# Mutating a nanobody against an Acinetobacter TonB family protein

The target was a TonB family protein from Acinetobacter, possibly a single domain of it. The site lay almost entirely on β-strands, which offered exposed backbone and a mixture of hydrophobic and charged side chains.

Target sequence: QWSRSPRLTVSPKDLQGEARSVVVLIEAEEKGKITNVRVTRSSGIPSLDDKVVRAVRSAKVKPYMENGVAYPSIAEQPCEVTP

Starting binder, a 126-residue nanobody: QVQLQESGGGLVMTGGSLRLSCAVSGRTDSISLMAWFRQAPGKEREFVSGMLWDFGLTYSADSVKDRFTISRDKTKNTVYLQMNSLKPEDTAVYYCAARVGSERVYRFRESDFDYWGQGTQVTVSS

Here is the predicted structure of the unmutated complex.
Amino acid sequence: QWSRSPRLTVSPKDLQGEARSVVVLIEAEEKGKITNVRVTRSSGIPSLDDKVVRAVRSAKVKPYMENGVAYPSIAEQPCEVTP
Amino acid sequence: QVQLQESGGGLVMTGGSLRLSCAVSGRTDSISLMAWFRQAPGKEREFVSGMLWDFGLTYSADSVKDRFTISRDKTKNTVYLQMNSLKPEDTAVYYCAARVGSERVYRFRESDFDYWGQGTQVTVSS
Repeated sequence: QWSRSPRLTVSPKDLQGEARSVVVLIEAEEKGKITNVRVTRSSGIPSLDDKVVRAVRSAKVKPYMENGVAYPSIAEQPCEVTP
Repeated sequence: QVQLQESGGGLVMTGGSLRLSCAVSGRTDSISLMAWFRQAPGKEREFVSGMLWDFGLTYSADSVKDRFTISRDKTKNTVYLQMNSLKPEDTAVYYCAARVGSERVYRFRESDFDYWGQGTQVTVSS
């Protein structure tokens, strides 16, 4: 989950008139800083994929905690974008 | 019901190379992670290198990331660990491990893996 949500501004032109989805793989440090974002399933629109990646890279996740200790994690995150 | 069998261990000189194999059998369609761990005498078992199975993406411990490479051959259901520039501190029993399931969060801690091989000994001499 997010401690600072991605901010994404999308126009109908960015979506080419259709709802789009992209799946990303997010790598995060133990304190929730996102250190890498990879597209694992493209939206079919490279410029939209790039916008999603940039928005996610500027976000933060809640740390994964186990027994009061924070750990780094890798998570698959589906992202849906609608007109 | 996943079975893992390591092979390829042995004695090698400092600076040498060795390739470990892990034969994977049983119900392999639900595997989500594969990894290599190692345990030196008197030490805890530690993560070496791992792979997110569906994506083919690989990750390695900092101590080995420039020297060890995990890979796979899907046609043979086999996972490999290529070990280059070996050092005496790499001496350990090396284990292959697998996680099954559909969870979308991935971690390479010992407790995250469901199935383990019996291990293969790697000894690096000076």

Residues are numbered sequentially along each chain, not by an antibody scheme. All structures and outcomes here were computed, and none came from a binding measurement.

In the starting model, the binder's CDR2 loop covered target L25, E27, R38, T40, I74 and E76. CDR3 formed backbone hydrogen bonds with target I74 and E76 and also reached Y64, E66 and Y71. Each candidate was compared with the baseline, the best design up to that point.

## 1. L57→V + F108→N

Binder L57 in CDR2 rested against target R38, while F108 in CDR3 only grazed target I74. The pair seemed highly unfavorable to predicted binding. No reliable bound arrangement emerged. Valine may have been too short to reach R38, or asparagine may have removed an aromatic support for CDR3, but the effects could not be separated.

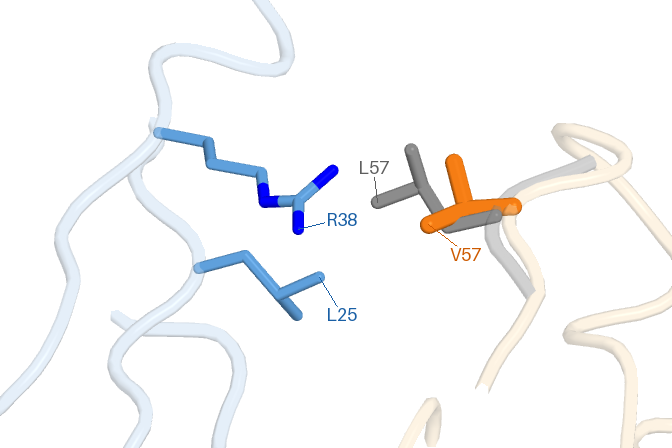
L57→V laid onto the earlier design's pose near target L25 and R38, with the old side chain gray, the new one orange and target residues blue, as in all close-ups. Throughout, dashed lines are the polar contacts of just the one model drawn; only those that persist from model to model count as bonds in the text.

## 2. Y59→E

Binder Y59 hydrogen-bonded to target E27 and lay against both E27 and I74. When glutamate was put in its place, predicted binding fell sharply. The binder could not be placed with confidence. The likely cause was twofold: the ring covering I74 was gone, and a negative charge now occupied a position facing the acidic E27.

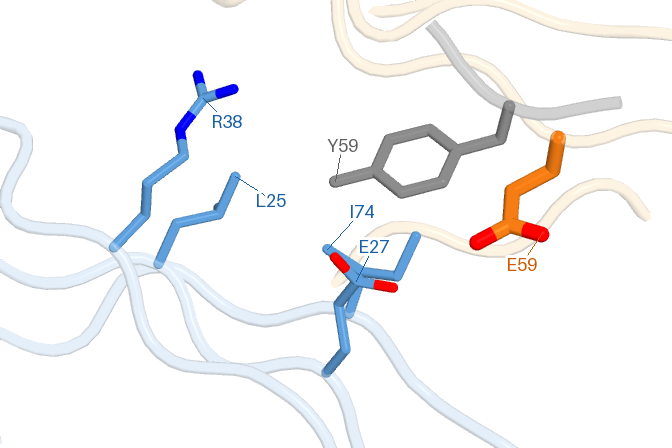
Y59→E with target L25, E27, R38 and I74.

## 3. L52→F + Y106→P

Binder L52 nestled against target L25 and I74, and Y106 met I74 through both close packing and a backbone hydrogen bond. These mutations within the binding region strongly disfavored binding in the prediction, leaving no dependable complex. Proline lacks an amide hydrogen and restricts the backbone, so it may have broken the pairing with the target strand. Phenylalanine could also have crowded the space that leucine filled.

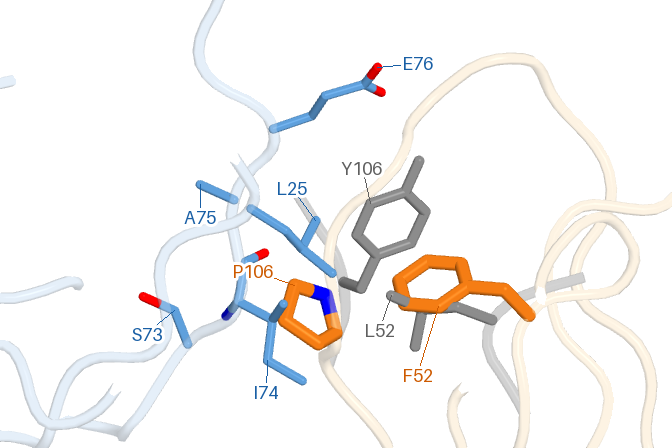
L52→F + Y106→P laid onto the earlier design's pose, with target L25, S73, I74, A75 and E76.

## 4. R107→L

Binder R107 leaned on the ring of target Y64. Leucine appeared to improve predicted binding greatly, and this candidate became the baseline.

L107 kept the contact with Y64 and added target S73. Elsewhere in CDR3, V105 now met Y64, R109 packed against target E66, and S111 hydrogen-bonded to E66. A compact hydrophobic side chain probably suited the aromatic surface better than a long, charged one, letting the surrounding loop settle against the target.

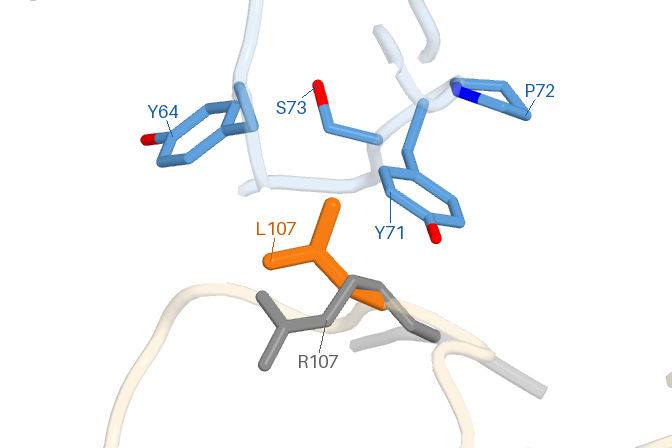
R107→L with target Y64, Y71, P72 and S73.

## 5. E103→D

Binder E103 in CDR3 had no persistent contact with the target. Shortening it to aspartate seemed inconsequential for predicted binding, and the baseline was kept. D103 also stayed clear of the target, so a neutral result was reasonable for an exchange that preserved the charge.

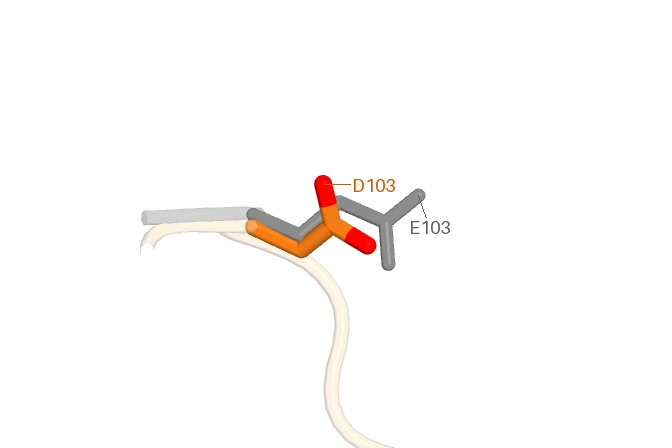
E103→D, with no target residue close enough to be drawn.

## 6. Y106→R + S111→G

Binder Y106 paired with target I74, and S111 hydrogen-bonded to target E66. With both replaced, predicted binding dropped steeply, and the model settled on no convincing placement. Arginine may have been a poor neighbor for the hydrophobic I74, while glycine removed a hydroxyl and may have loosened the loop. Either could have accounted for the loss.

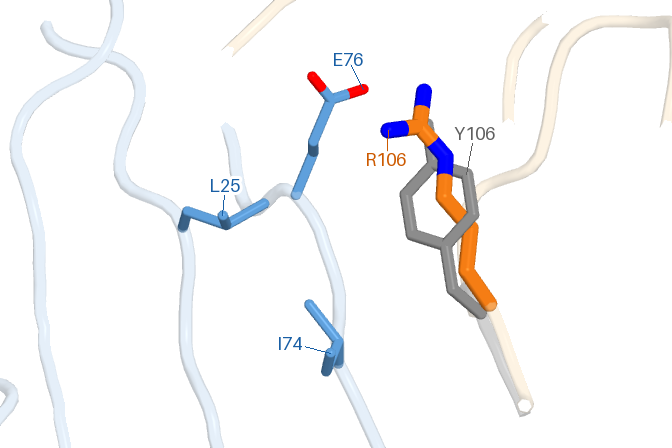
Y106→R with target L25, I74 and E76.

## 7. L107→V + F108→R

Binder L107 touched target Y64 and S73, and F108 brushed target I74. This pair of CDR3 mutations heavily disfavored predicted binding. The bound geometry became uncertain. Valine, although hydrophobic, may have lacked leucine's reach. Alternatively, the loop's shape may have depended on F108 more than its faint target contact suggested.

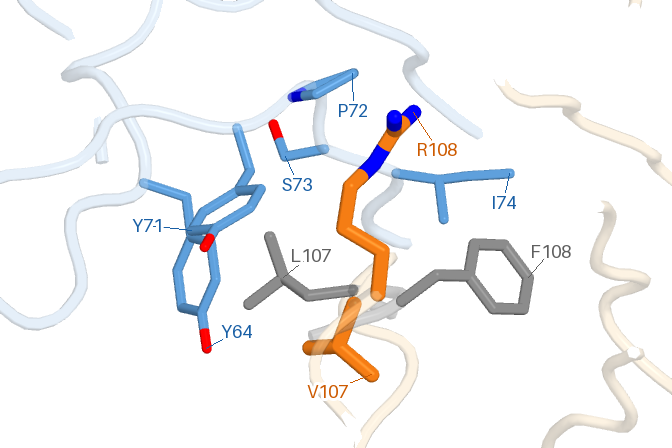
L107→V + F108→R with target Y64, Y71, P72, S73 and I74.

## 8. Y106→H + L107→K

Binder Y106 lay along target I74, and its neighbor L107 covered target Y64 and S73. Histidine and lysine together appeared to impair predicted binding severely, and no trustworthy complex formed. Lysine restored the long, positive character of the original arginine, which plausibly undid the earlier gain. The smaller, more polar histidine ring may also have covered I74 less well.

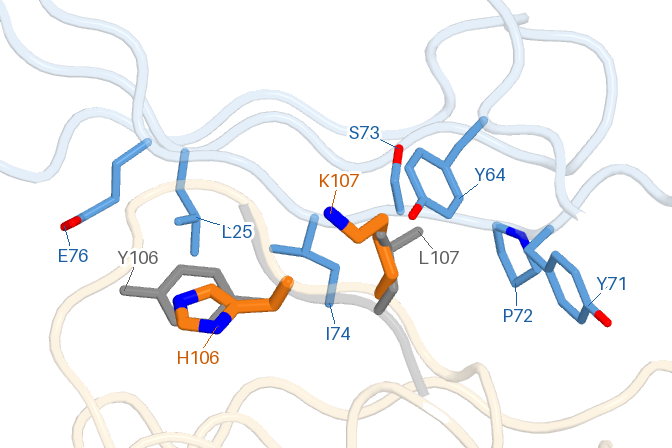
Y106→H + L107→K with target L25, Y64, Y71, P72, S73, I74 and E76.

## 9. L57→Q

Binder L57 sat against target R38. Glutamine, placed in the baseline, seemed unfavorable to predicted binding.

Q57 hydrogen-bonded to R38 and touched target L25. Binder F55 gained a backbone hydrogen bond to R38, and Y59 reached target P72. However, Y59 lost its hydrogen bond to target E27 and its packing against I74. The new polar contacts apparently came with a shift of CDR2 that cost more than they repaid.

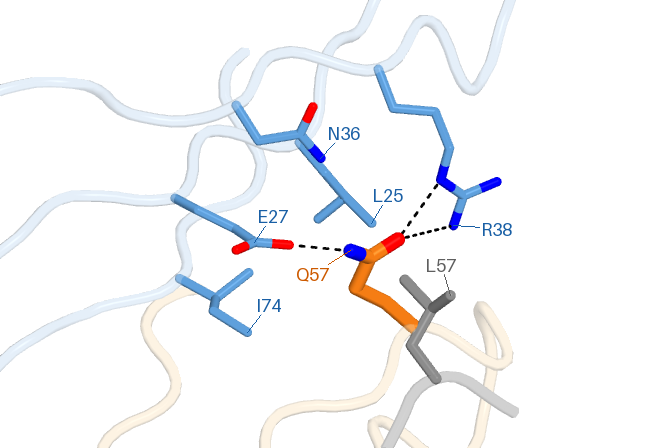
L57→Q with target L25, E27, N36, R38 and I74.

## 10. S32→N + D112→E

Neither binder S32 in CDR1 nor D112 in CDR3 touched the target consistently. When both mutations were applied, predicted binding went up, and the candidate became the baseline, with L107 retained. N32 and E112 made no lasting target contact either, so the contacts did not explain the gain. An effect on loop shape was possible, but neither mutation could be credited alone.

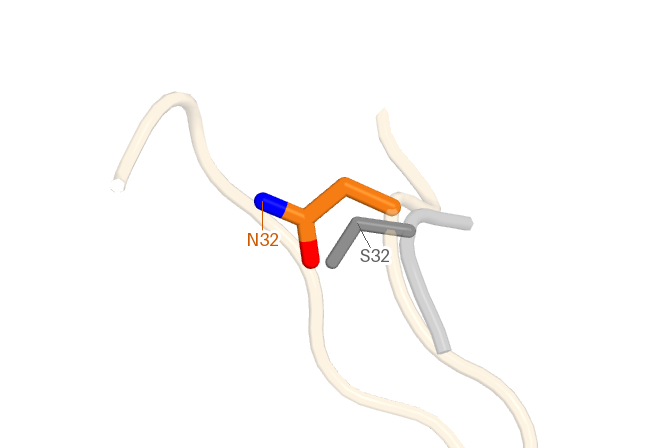
S32→N, with no target residue near enough to be shown.

## 11. L107→K + F108→I

Binder L107 lay against target Y64 and S73, with F108 at the fringe of target I74. These mutations in the binding loop strongly disfavored predicted binding, and the binder had no well-defined position. Lysine had now accompanied a large loss with two different partners, which suggested that charge was unwelcome beside Y64. Still, every replacement of F108 had also accompanied one, so isoleucine remained a possible cause.

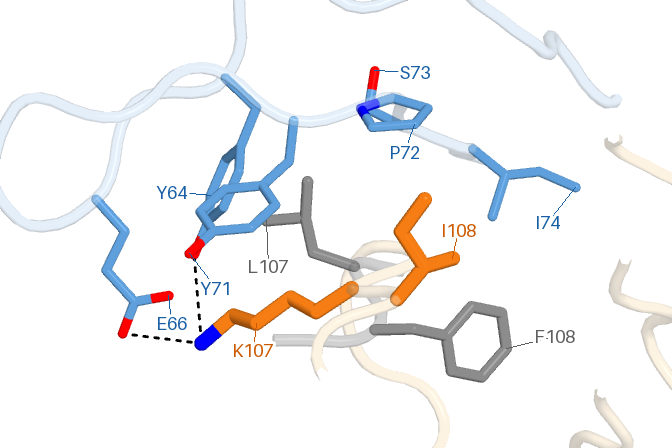
L107→K + F108→I with target Y64, E66, Y71, P72, S73 and I74.

## 12. F55→W + R104→L

Binder F55 spanned target L25, T40 and E76. In this baseline, R104 held E76 through a backbone hydrogen bond, packing and a salt bridge. The two mutations appeared to impair predicted binding.

W55 kept T40 and E76 but lost L25. L104 preserved the backbone bond and packing and reached target P78, but could not form the salt bridge. Binder Y106 gained a hydrogen bond to E76. The lost L25 contact, the lost charge pair, or both probably outweighed these additions.

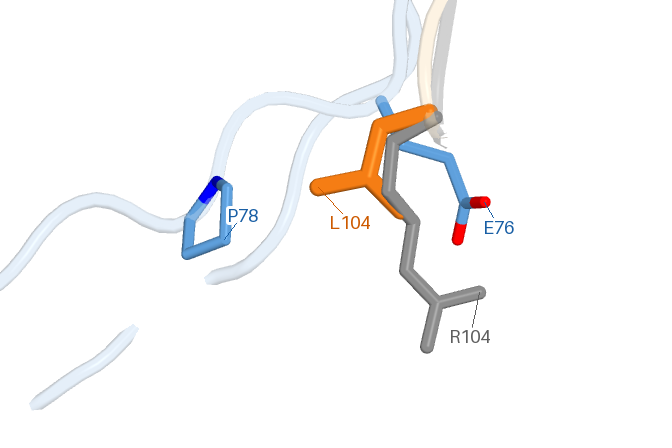
R104→L with target E76 and P78.

## 13. R104→K

Binder R104 engaged target E76 with both its backbone and its charged side chain. Lysine seemed to make little difference to predicted binding, and the baseline kept arginine. K104 reproduced the backbone bond, packing and salt bridge, and binder Y106 again hydrogen-bonded to E76. Either long, positive side chain apparently served here.

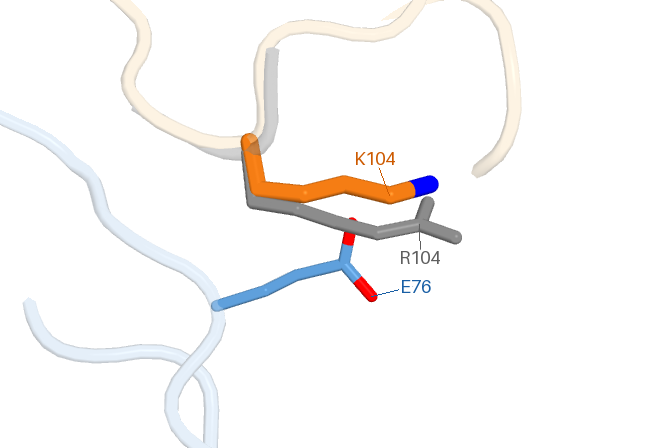
R104→K with target E76.

## 14. Y106→H + L107→E

Binder Y106 paired with target I74, and L107 contacted target Y64 and S73. With histidine and glutamate installed, predicted binding fell a long way. No credible docked structure resulted. Negative charge at 107 fared no better than positive charge had beside the same histidine. This fitted a preference for a nonpolar residue, although H106 could have caused both losses.

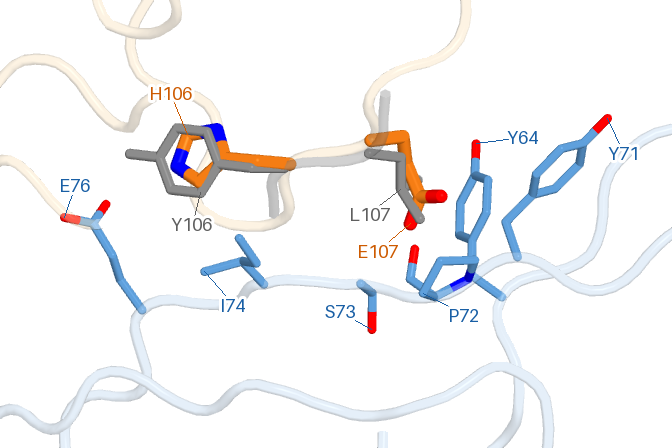
Y106→H + L107→E with target Y64, Y71, P72, S73, I74 and E76.

## 15. L57→K

Binder L57 made its contact with target R38. Lysine at this point in the binding surface greatly disfavored predicted binding. K57 only skimmed target E27 and R38, and a salt bridge gained between binder R109 and target E66 did not compensate. Repulsion from R38 probably added to the loss of leucine's packing, which would explain why lysine fared worse than neutral glutamine.

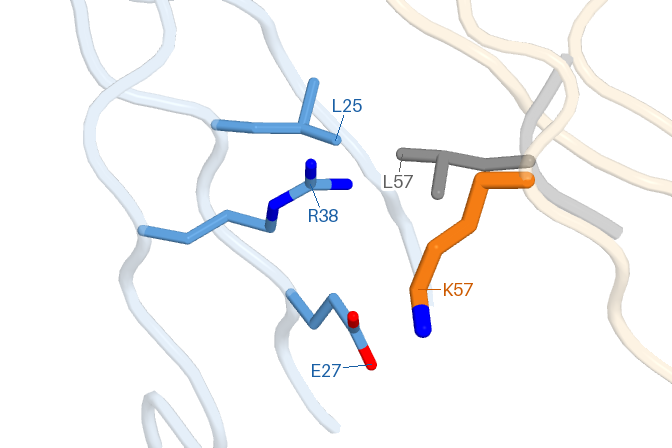
L57→K with target L25, E27 and R38.

## 16. F55→A + R109→N

Binder F55 covered target L25, T40 and E76, while R109 lay against target E66 and Y71. The pair appeared to impair predicted binding badly.

A55 no longer held any target contact. N109 kept Y71 and hydrogen-bonded to E66, and binder Y106 hydrogen-bonded to E76. Removal of the phenyl ring was the more visible damage, but losing the positive charge near E66 may have contributed.

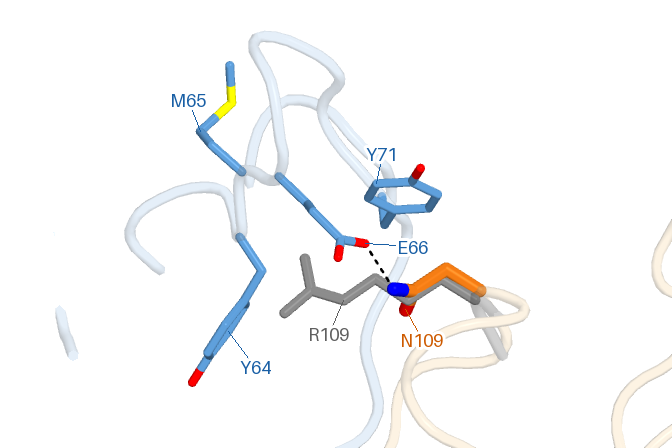
R109→N with target Y64, M65, E66 and Y71.

## 17. L52→N + Y59→K

Binder L52 touched target L25 and I74, and Y59 bridged target E27 and I74. Together the mutations seemed very unfavorable to predicted binding, and the complex could not be modelled reliably. Lysine might have complemented E27, but both replacements took hydrophobic cover from I74. That loss offered a plausible explanation, and it also fitted the earlier result with glutamate at 59.

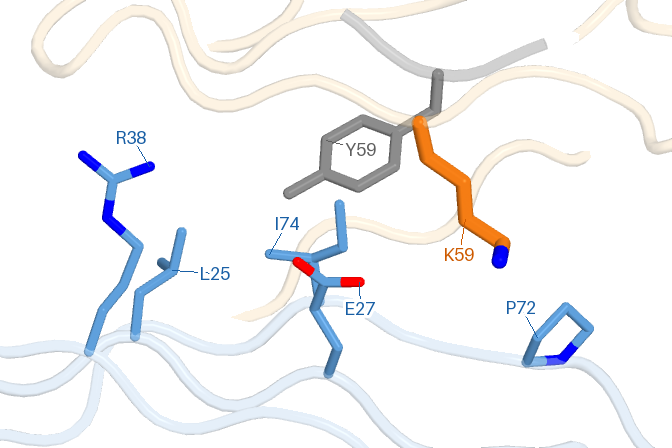
Y59→K with target L25, E27, R38, P72 and I74.

## The final design

The best design was candidate 10, which carried S32→N + R107→L + D112→E. Its predicted binding was far better than that of the starting nanobody, and its modelled interface was moderately confident.

Final sequence: QVQLQESGGGLVMTGGSLRLSCAVSGRTDSINLMAWFRQAPGKEREFVSGMLWDFGLTYSADSVKDRFTISRDKTKNTVYLQMNSLKPEDTAVYYCAARVGSERVYLFRESEFDYWGQGTQVTVSS

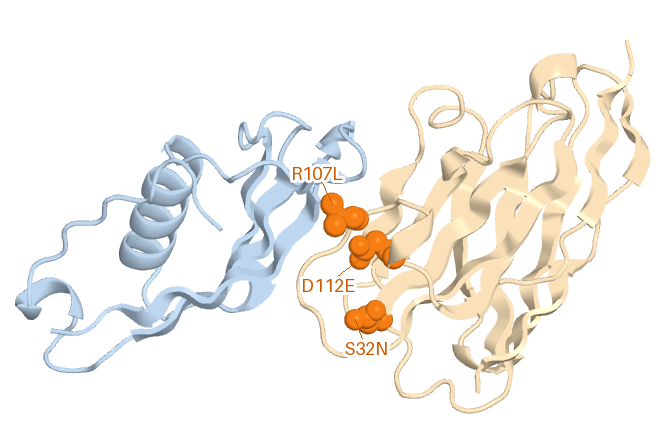
The whole final complex, with the target pale blue, the binder pale orange and the side chains that differ from the start as orange spheres.

## What the target wanted from a binder

In CDR2, the predictions favored hydrophobic cover for target L25 and I74, supplied by binder L52, F55 and Y59, with tyrosine also hydrogen-bonding to target E27. Beside target R38, leucine at 57 was preferred to glutamine and especially to lysine.

In CDR3, they favored backbone pairing of binder 104 and 106 with target E76 and I74, with arginine or lysine at 104 and tyrosine at 106. The clearest gain came from leucine at 107, against target Y64 and S73. Binder V105 also met Y64, R109 covered target E66 and Y71, and S111 hydrogen-bonded to E66. Away from the interface, N32 and E112 were favored as a pair, and 103 accepted either acidic residue.

The predictions argued against charge at 59 or 107, positive charge at 57, and polar contacts gained at the expense of Y59's position. They also favored leaving L52, F55, Y106 and F108 intact, though less certainly, because these were only ever mutated alongside another residue.